The target is the UPF0398 protein LRB_898 from Ligilactobacillus: MRLWITGYRSYELGIFNDNDPKVAVIKYCLENNLNSLLEKGLEWVITGGQLGTEQWALEVAEKIAMTNFELKTSLMYPFSEFGSNWKEDKKIKLKELEENCDFSAKVSSRPYESPQQLRNYQRFMLEHTEGCLLLYDKENEGKSRYDYEAILRHQENNDYFLQTIDMFDLQDASEQYQETQSYGLHSDDSLL

The starting design is a 63-residue minibinder: NIDLAKLSPADREILRNPDVFIRAIRESIREVREEDRAAGRDGRSDRDYDRDWRRDEMYERRQ

Modelled complex:
């Protein structure tokens, strides 16, 4: 199975750097979901490289792939020069993610010019994947509402897998993460 | 593996308390959505979709 992963942007979650503690919980949740999906025949994780869910998921997938050779990663940019105007540290991070992928390409060969490129990207992702893992809660609307609605329409005529990570899932992950860290939080883990 | 000694008290509380974690996320999503509404963005038109993309770029230039 080729899995598209997307969801909330980092700024939607109030996250402006990866040292934010919320990132550790979100990555833990993503890791649990990906490990479960590996048991169900996950073969490809495919993202667009957006800051937030897409980059965190790609990081987690690349880590899992180091010890699970059946898992491949792909960075499918929506258009050329994606991220070129970002701050230097973010451009460096994106380049590192790309270098660690098994495949990367640009869906549009031109820089961003119009929303048609974003609709074309969404259609490409739906047509080249069998499912989506979506960090999105329909009760808490965000930028991924466009993708959520498009997936639902696509499912009308296609067998397409959708798994959401909503606020209940994130709360469960936070509880589990706390349990895995409680002994470490009382011991001196400062140099680990 | 997060170094707790480097976190603010508020950030440590996010890791220790799932309710604090969820509230922080939900409040941030709501604040961004309210900013969109105040600017007249409903998220259903090509113009709104274009502005949403440009807003992402603006945040990444400043952050």

The binder's second helix lies along a largely nonpolar target patch that includes L13, V25, M167 and L170. Its third helix meets target aromatics, including Y11, F79, W86, Y112 and Y146, bordered by the positively charged R9, R119, K143 and R145. All structures and binding effects described here are computed, not measured.

## Variant 1

The first changes are D19E+R44M+Y49W+Y59R. Binder D19 hydrogen-bonds to target Q171, R44 pairs with target E149, Y49 touches target P115, L118 and Y146, and Y59 touches target Y11. With these changes, the binder is expected to bind more tightly, and all four are kept.

Binder W49 reaches target L118, R119, Q122 and Y146, while M44 lies along target R145, Y146 and E149. Binder E19 only grazes its partner, and R59 retains its contact. The larger ring and flexible methionine may improve packing, although neither is tested alone.

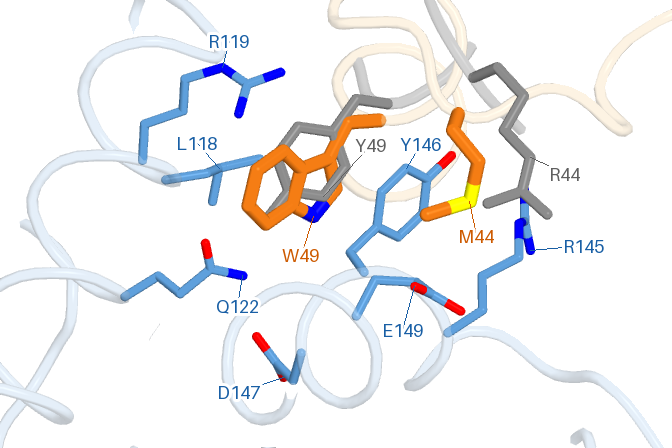
Y49W+R44M near target L118, R119, Y146 and E149, with old side chains gray, new ones orange and target residues blue. Throughout, dashed lines are the polar contacts of just the one model drawn; some don't hold up in repeat predictions, and the text doesn't count them.

## Variant 2

In P18Y+F21Y+G43W+R61Y, the original proline touches target S174 and E175, and the phenylalanine target K22, V25, L170 and S174. The glycine backbone bonds to target R145 and Y146, and the arginine touches target N85. Once changed, the binder is predicted to grip far more loosely than the best design so far.

No reliable binding arrangement emerges. Added bulk may crowd the interface, but no single change can be blamed.

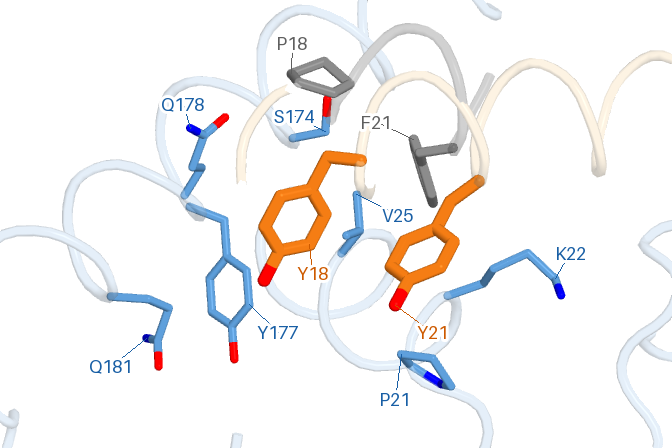
P18Y+F21Y near target K22, V25 and S174.

## Variant 3

Next comes R16K+F21D+I29V+E57D. Binder R16 makes a backbone hydrogen bond with target Q178, F21 occupies the nonpolar patch, I29 packs against target Y8, L13 and N140, and E57 grazes target N85 and W86. Predicted affinity falls sharply.

Binder D21 only brushes target K22, V29 loses target L13, K16 has no lasting partner, and D57 remains marginal. Lost hydrophobic packing is a likely cause.

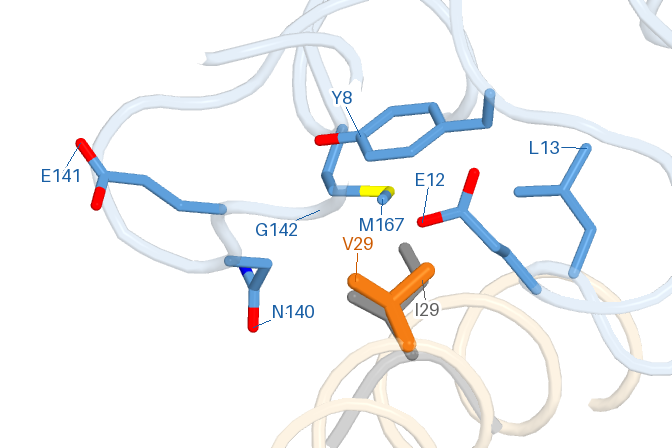
I29V near target Y8, L13 and N140.

## Variant 4

I14L+N17A+W49Y+Q63E replaces the tryptophan lying against target L118, R119, Q122 and Y146. Binder I14 and N17 graze target K22 and Q178, respectively, and binder Q63 touches target K87. The set is computed to be affinity-reducing.

The binder shifts, and its Y49 faces target Q50, F79, F82 and L118. Binder L14 packs against target K22, while positions 17 and 63 disengage. The result supports tryptophan at 49 without isolating its effect.

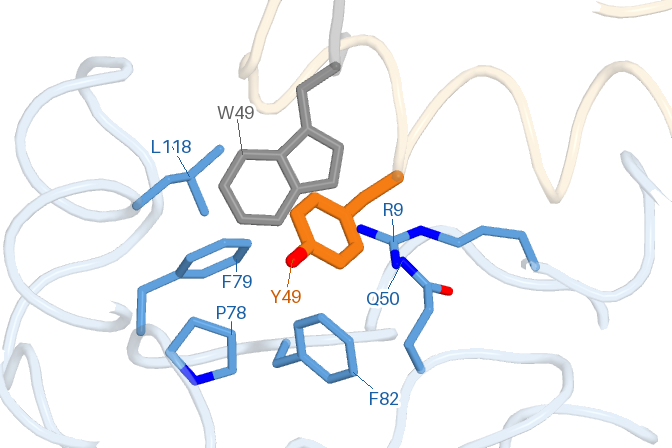
W49Y near target Q50, F79, F82 and L118, with the old binder superimposed on the new pose.

## Variant 5

I25G+D56W replaces an isoleucine touching target K22 and M167, and an aspartate that salt-bridges target R9 and hydrogen-bonds to target Y11. Relative to the best design so far, the pair is predicted to strongly disfavor complex formation.

The binder cannot be placed with confidence. Glycine may cost packing and helix stability, while tryptophan cannot supply the aspartate's charge.

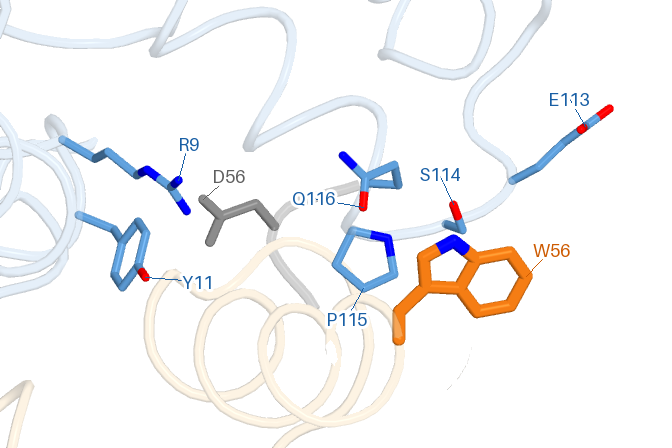
D56W near target R9 and Y11, superimposed on the earlier design's pose.

## Variant 6

Before L15E+I22K+I25V+D36H, the leucine touches target P21, both isoleucines meet target M167 and nearby residues, and the aspartate pairs with target K143. These changes make the modelled binding much worse.

The new contacts are uncertain. Placing two charges at nonpolar contacts while removing a salt bridge plausibly explains the loss.

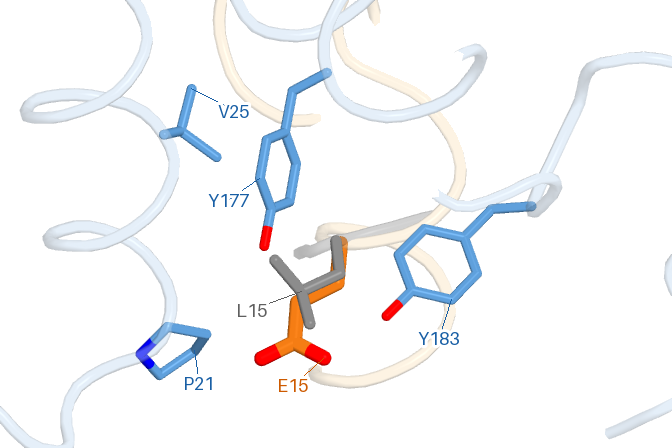
L15E near target P21, V25 and Y177, superimposed on the earlier design's pose.

## Variant 7

L15R+D50T alters the leucine on target P21 and an aspartate that hydrogen-bonds to target Y112 and touches target P115. With this pair, the binder is expected to bind far less tightly.

Binder R15 touches target P21 and Y177, but the threonine finds no stable partner. The binder shifts, losing backbone bonds to target R145. The aspartate may have helped position the third helix, though the arginine could also be responsible.

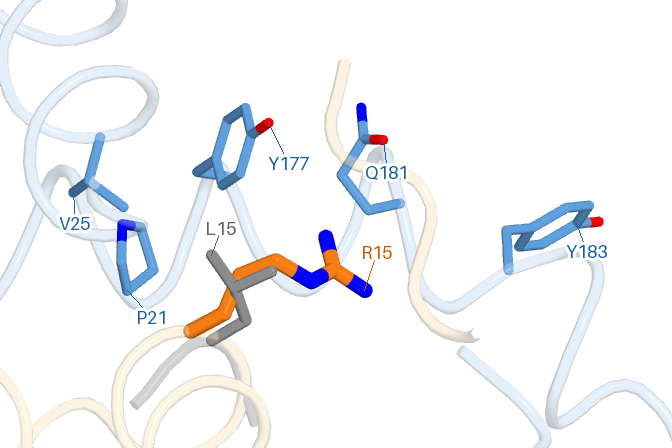
L15R near target P21 and Y177.

## Variant 8

F21D+D42E+W49F+D56Y alters the binder's contacts with the nonpolar patch, target R145 (a faint one), target L118 and its neighbors, and target R9 and Y11, respectively. Once these changes are made, the predicted grip is much looser.

No dependable complex results. Probably lost aromatic surface and a lost salt bridge contribute, but their shares are unknown.

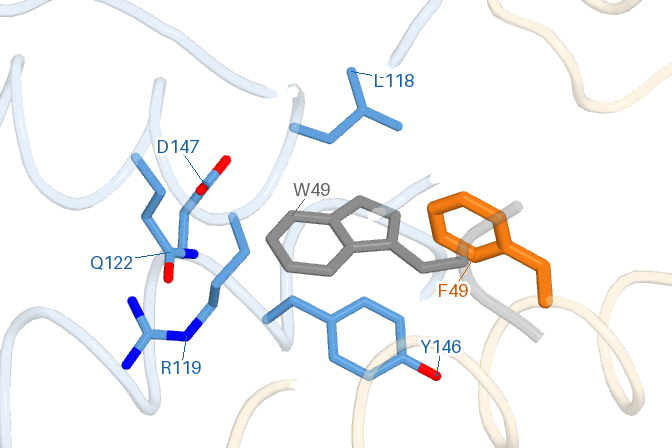
W49F near target L118, R119, Q122 and Y146.

## Variant 9

R16E+I22V+M44R+D46L also builds on variant 1. Binder R16 bonds to target Q178, I22 touches target M167, L170 and Q171, M44 lies along target R145, Y146 and E149, and D46 pairs with target R119. Predicted affinity is roughly maintained, and the changes are not kept.

Binder E16 preserves the backbone bond, V22 loses target L170, and L46 packs against target P115 and R119. Binder R44 forms salt bridges with target E141 and E149, perhaps offsetting the losses.

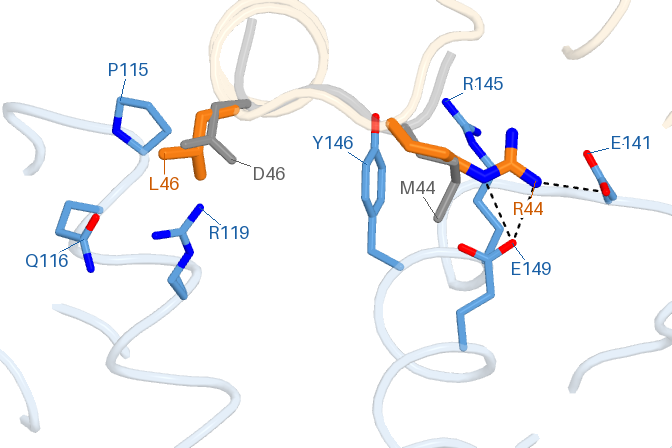
M44R+D46L near target P115, R119, E141 and E149.

## Variant 10

In E34A+E60Q, the first glutamate has no stable target contact, while the second touches target L51 and W86 and pairs with target K90. The combination is computed to be affinity-enhancing and is carried forward.

Binder Q60 retains that packing, adds target Y11 and hydrogen-bonds to target Q50. A neutral amide may suit this partly nonpolar pocket. Binder A34 makes no contact but could stabilize its helix, where R30 and R37 now engage target N140 and E141.

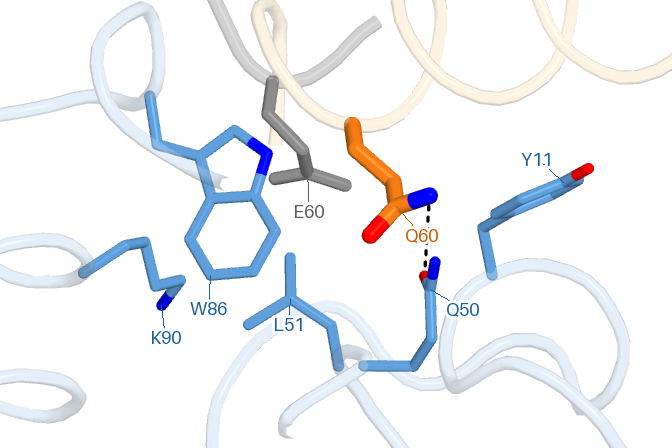
E60Q near target Y11, Q50, L51, W86 and K90.

## Variant 11

L4W+I22V replaces a leucine with no lasting contact and the isoleucine on target M167, L170 and Q171. Relative to the best design so far, modelled complex formation seems unaffected, so variant 10 stays.

Binder W4 brushes target Q181, and the valine again loses target L170. Position 22 apparently tolerates a slightly smaller hydrophobic residue.

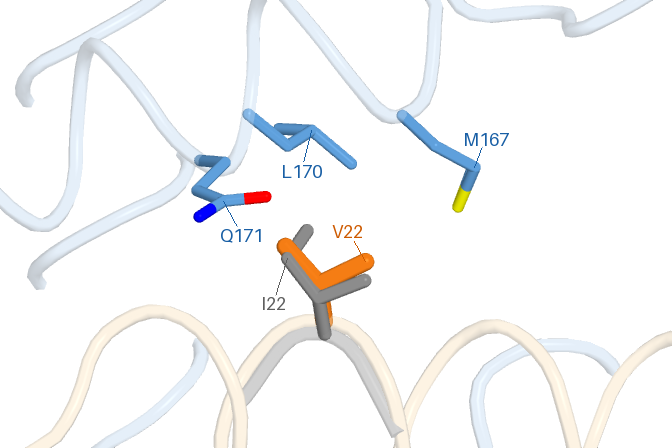
I22V near target M167, L170 and Q171.

## Variant 12

L4W+W53H+E57M+R61A joins the same loop change to three in the third helix. Binder W53 touches target Q50, F79, F82, Y112 and L118, the glutamate grazes target F82 and W86, and the arginine meets target N85. The set is predicted to make the binder bind better, and it is kept.

Binder H53 retains target F79, Y112 and L118, and binder M57 joins it against the first two. The alanine still touches target N85, while the new tryptophan only skims target Q181. The smaller ring may make room for methionine on the aromatic surface, though the effects are not separated.

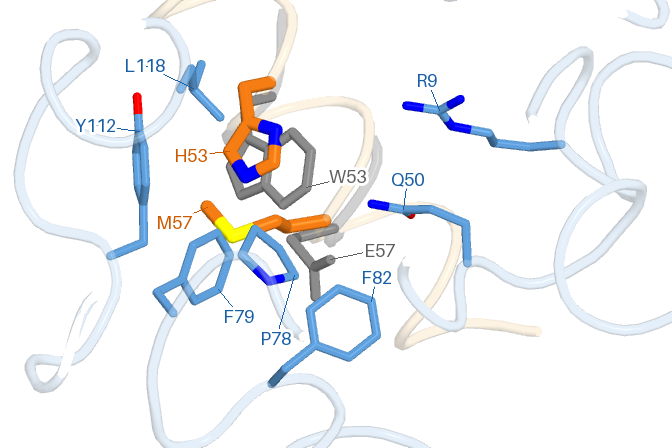
W53H+E57M near target F79, Y112 and L118.

## Variant 13

Before D36E+H53L+R55D+Q60E, binder D36 pairs with target K143, and binder R55 sits near that same positive charge. The histidine and glutamine occupy the pockets described above. With these changes, the binder is expected to bind about as tightly, and they are set aside.

Binder L53 keeps the histidine's partners, and D55 pairs with target K143, but binder D52 loses its bridge to that lysine. Binder E36 bridges target K143 and R145 yet approaches negative target E12, and binder E60 loses a bond to the target L51 backbone. Gains and losses may cancel.

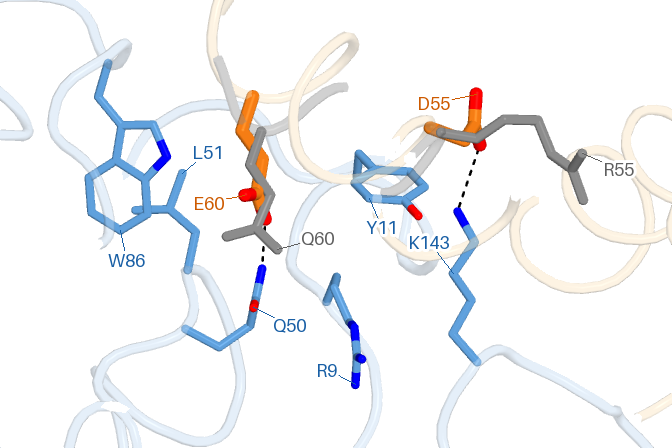
Q60E+R55D near target Q50, L51, W86 and K143.

## Variant 14

R26K+E31R replaces an arginine touching target N140 and a glutamate without a stable partner. Once changed, the binder is predicted to grip about as tightly as variant 12, which is retained.

Binder K26 moves to target M167, and the new arginine remains unengaged, suggesting tolerant positions.

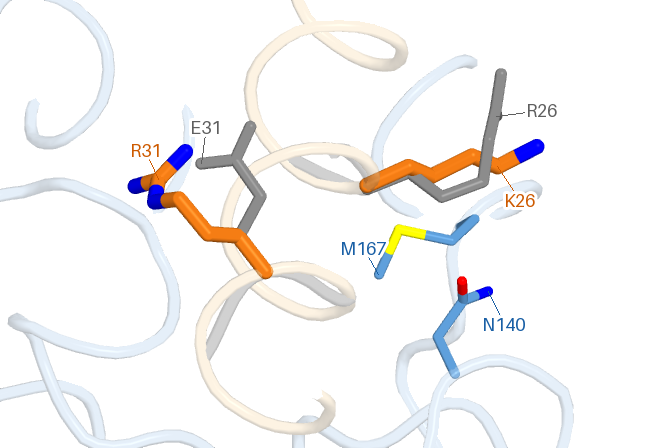
R26K+E31R with target N140 and M167.

## Variant 15

F21K+M57R replaces the phenylalanine on the nonpolar patch and the methionine on target F79 and Y112. Predicted affinity decreases greatly.

No credible binding arrangement is found. Both changes put positive charge at hydrophobic contacts, and binder K21 may also repel target K22.

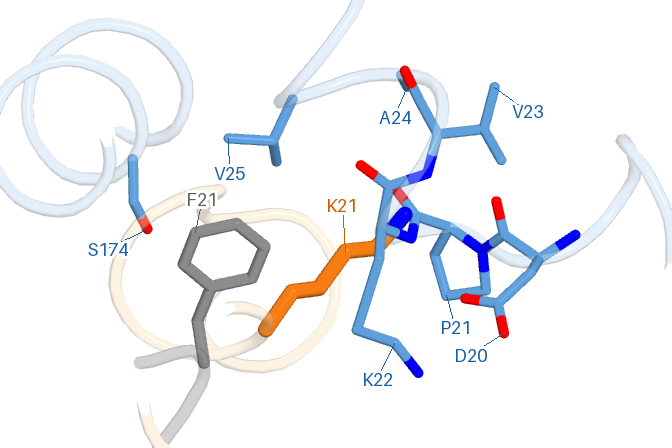
F21K near target K22, V25 and S174, superimposed on the earlier design's pose.

## What the target wants

Variant 12 is the overall best, predicted to bind far better than the start. It carries L4W+D19E+E34A+R44M+Y49W+W53H+E57M+Y59R+E60Q+R61A.

Its sequence is: NIDWAKLSPADREILRNPEVFIRAIRESIREVRAEDRAAGRDGMSDRDWDRDHRRDMMRQARQ

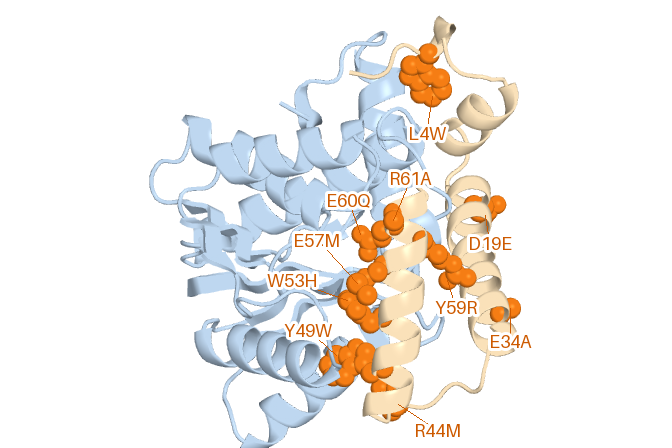
The final complex, with the target pale blue, the binder pale orange and side chains that differ from the start as orange spheres.

The predictions favor a hydrophobic face on the binder's second helix: F21, I25 and I29, with isoleucine or valine at 22. On the third helix, they favor W49 against target L118 and Y146, binder H53 and M57 against target F79 and Y112, and a neutral amide at 60 beside target Q50 and W86. Binder D36, D52 and D56 complement the target's positive charges, while binder D50 hydrogen-bonds to target Y112.

Because every variant combines changes, these preferences remain inferences. The predictions argue against replacing binder F21 with tyrosine or a charged residue, introducing charge at 15 or 22, placing arginine at 57, shrinking I25, or giving up the aspartates at 50 and 56.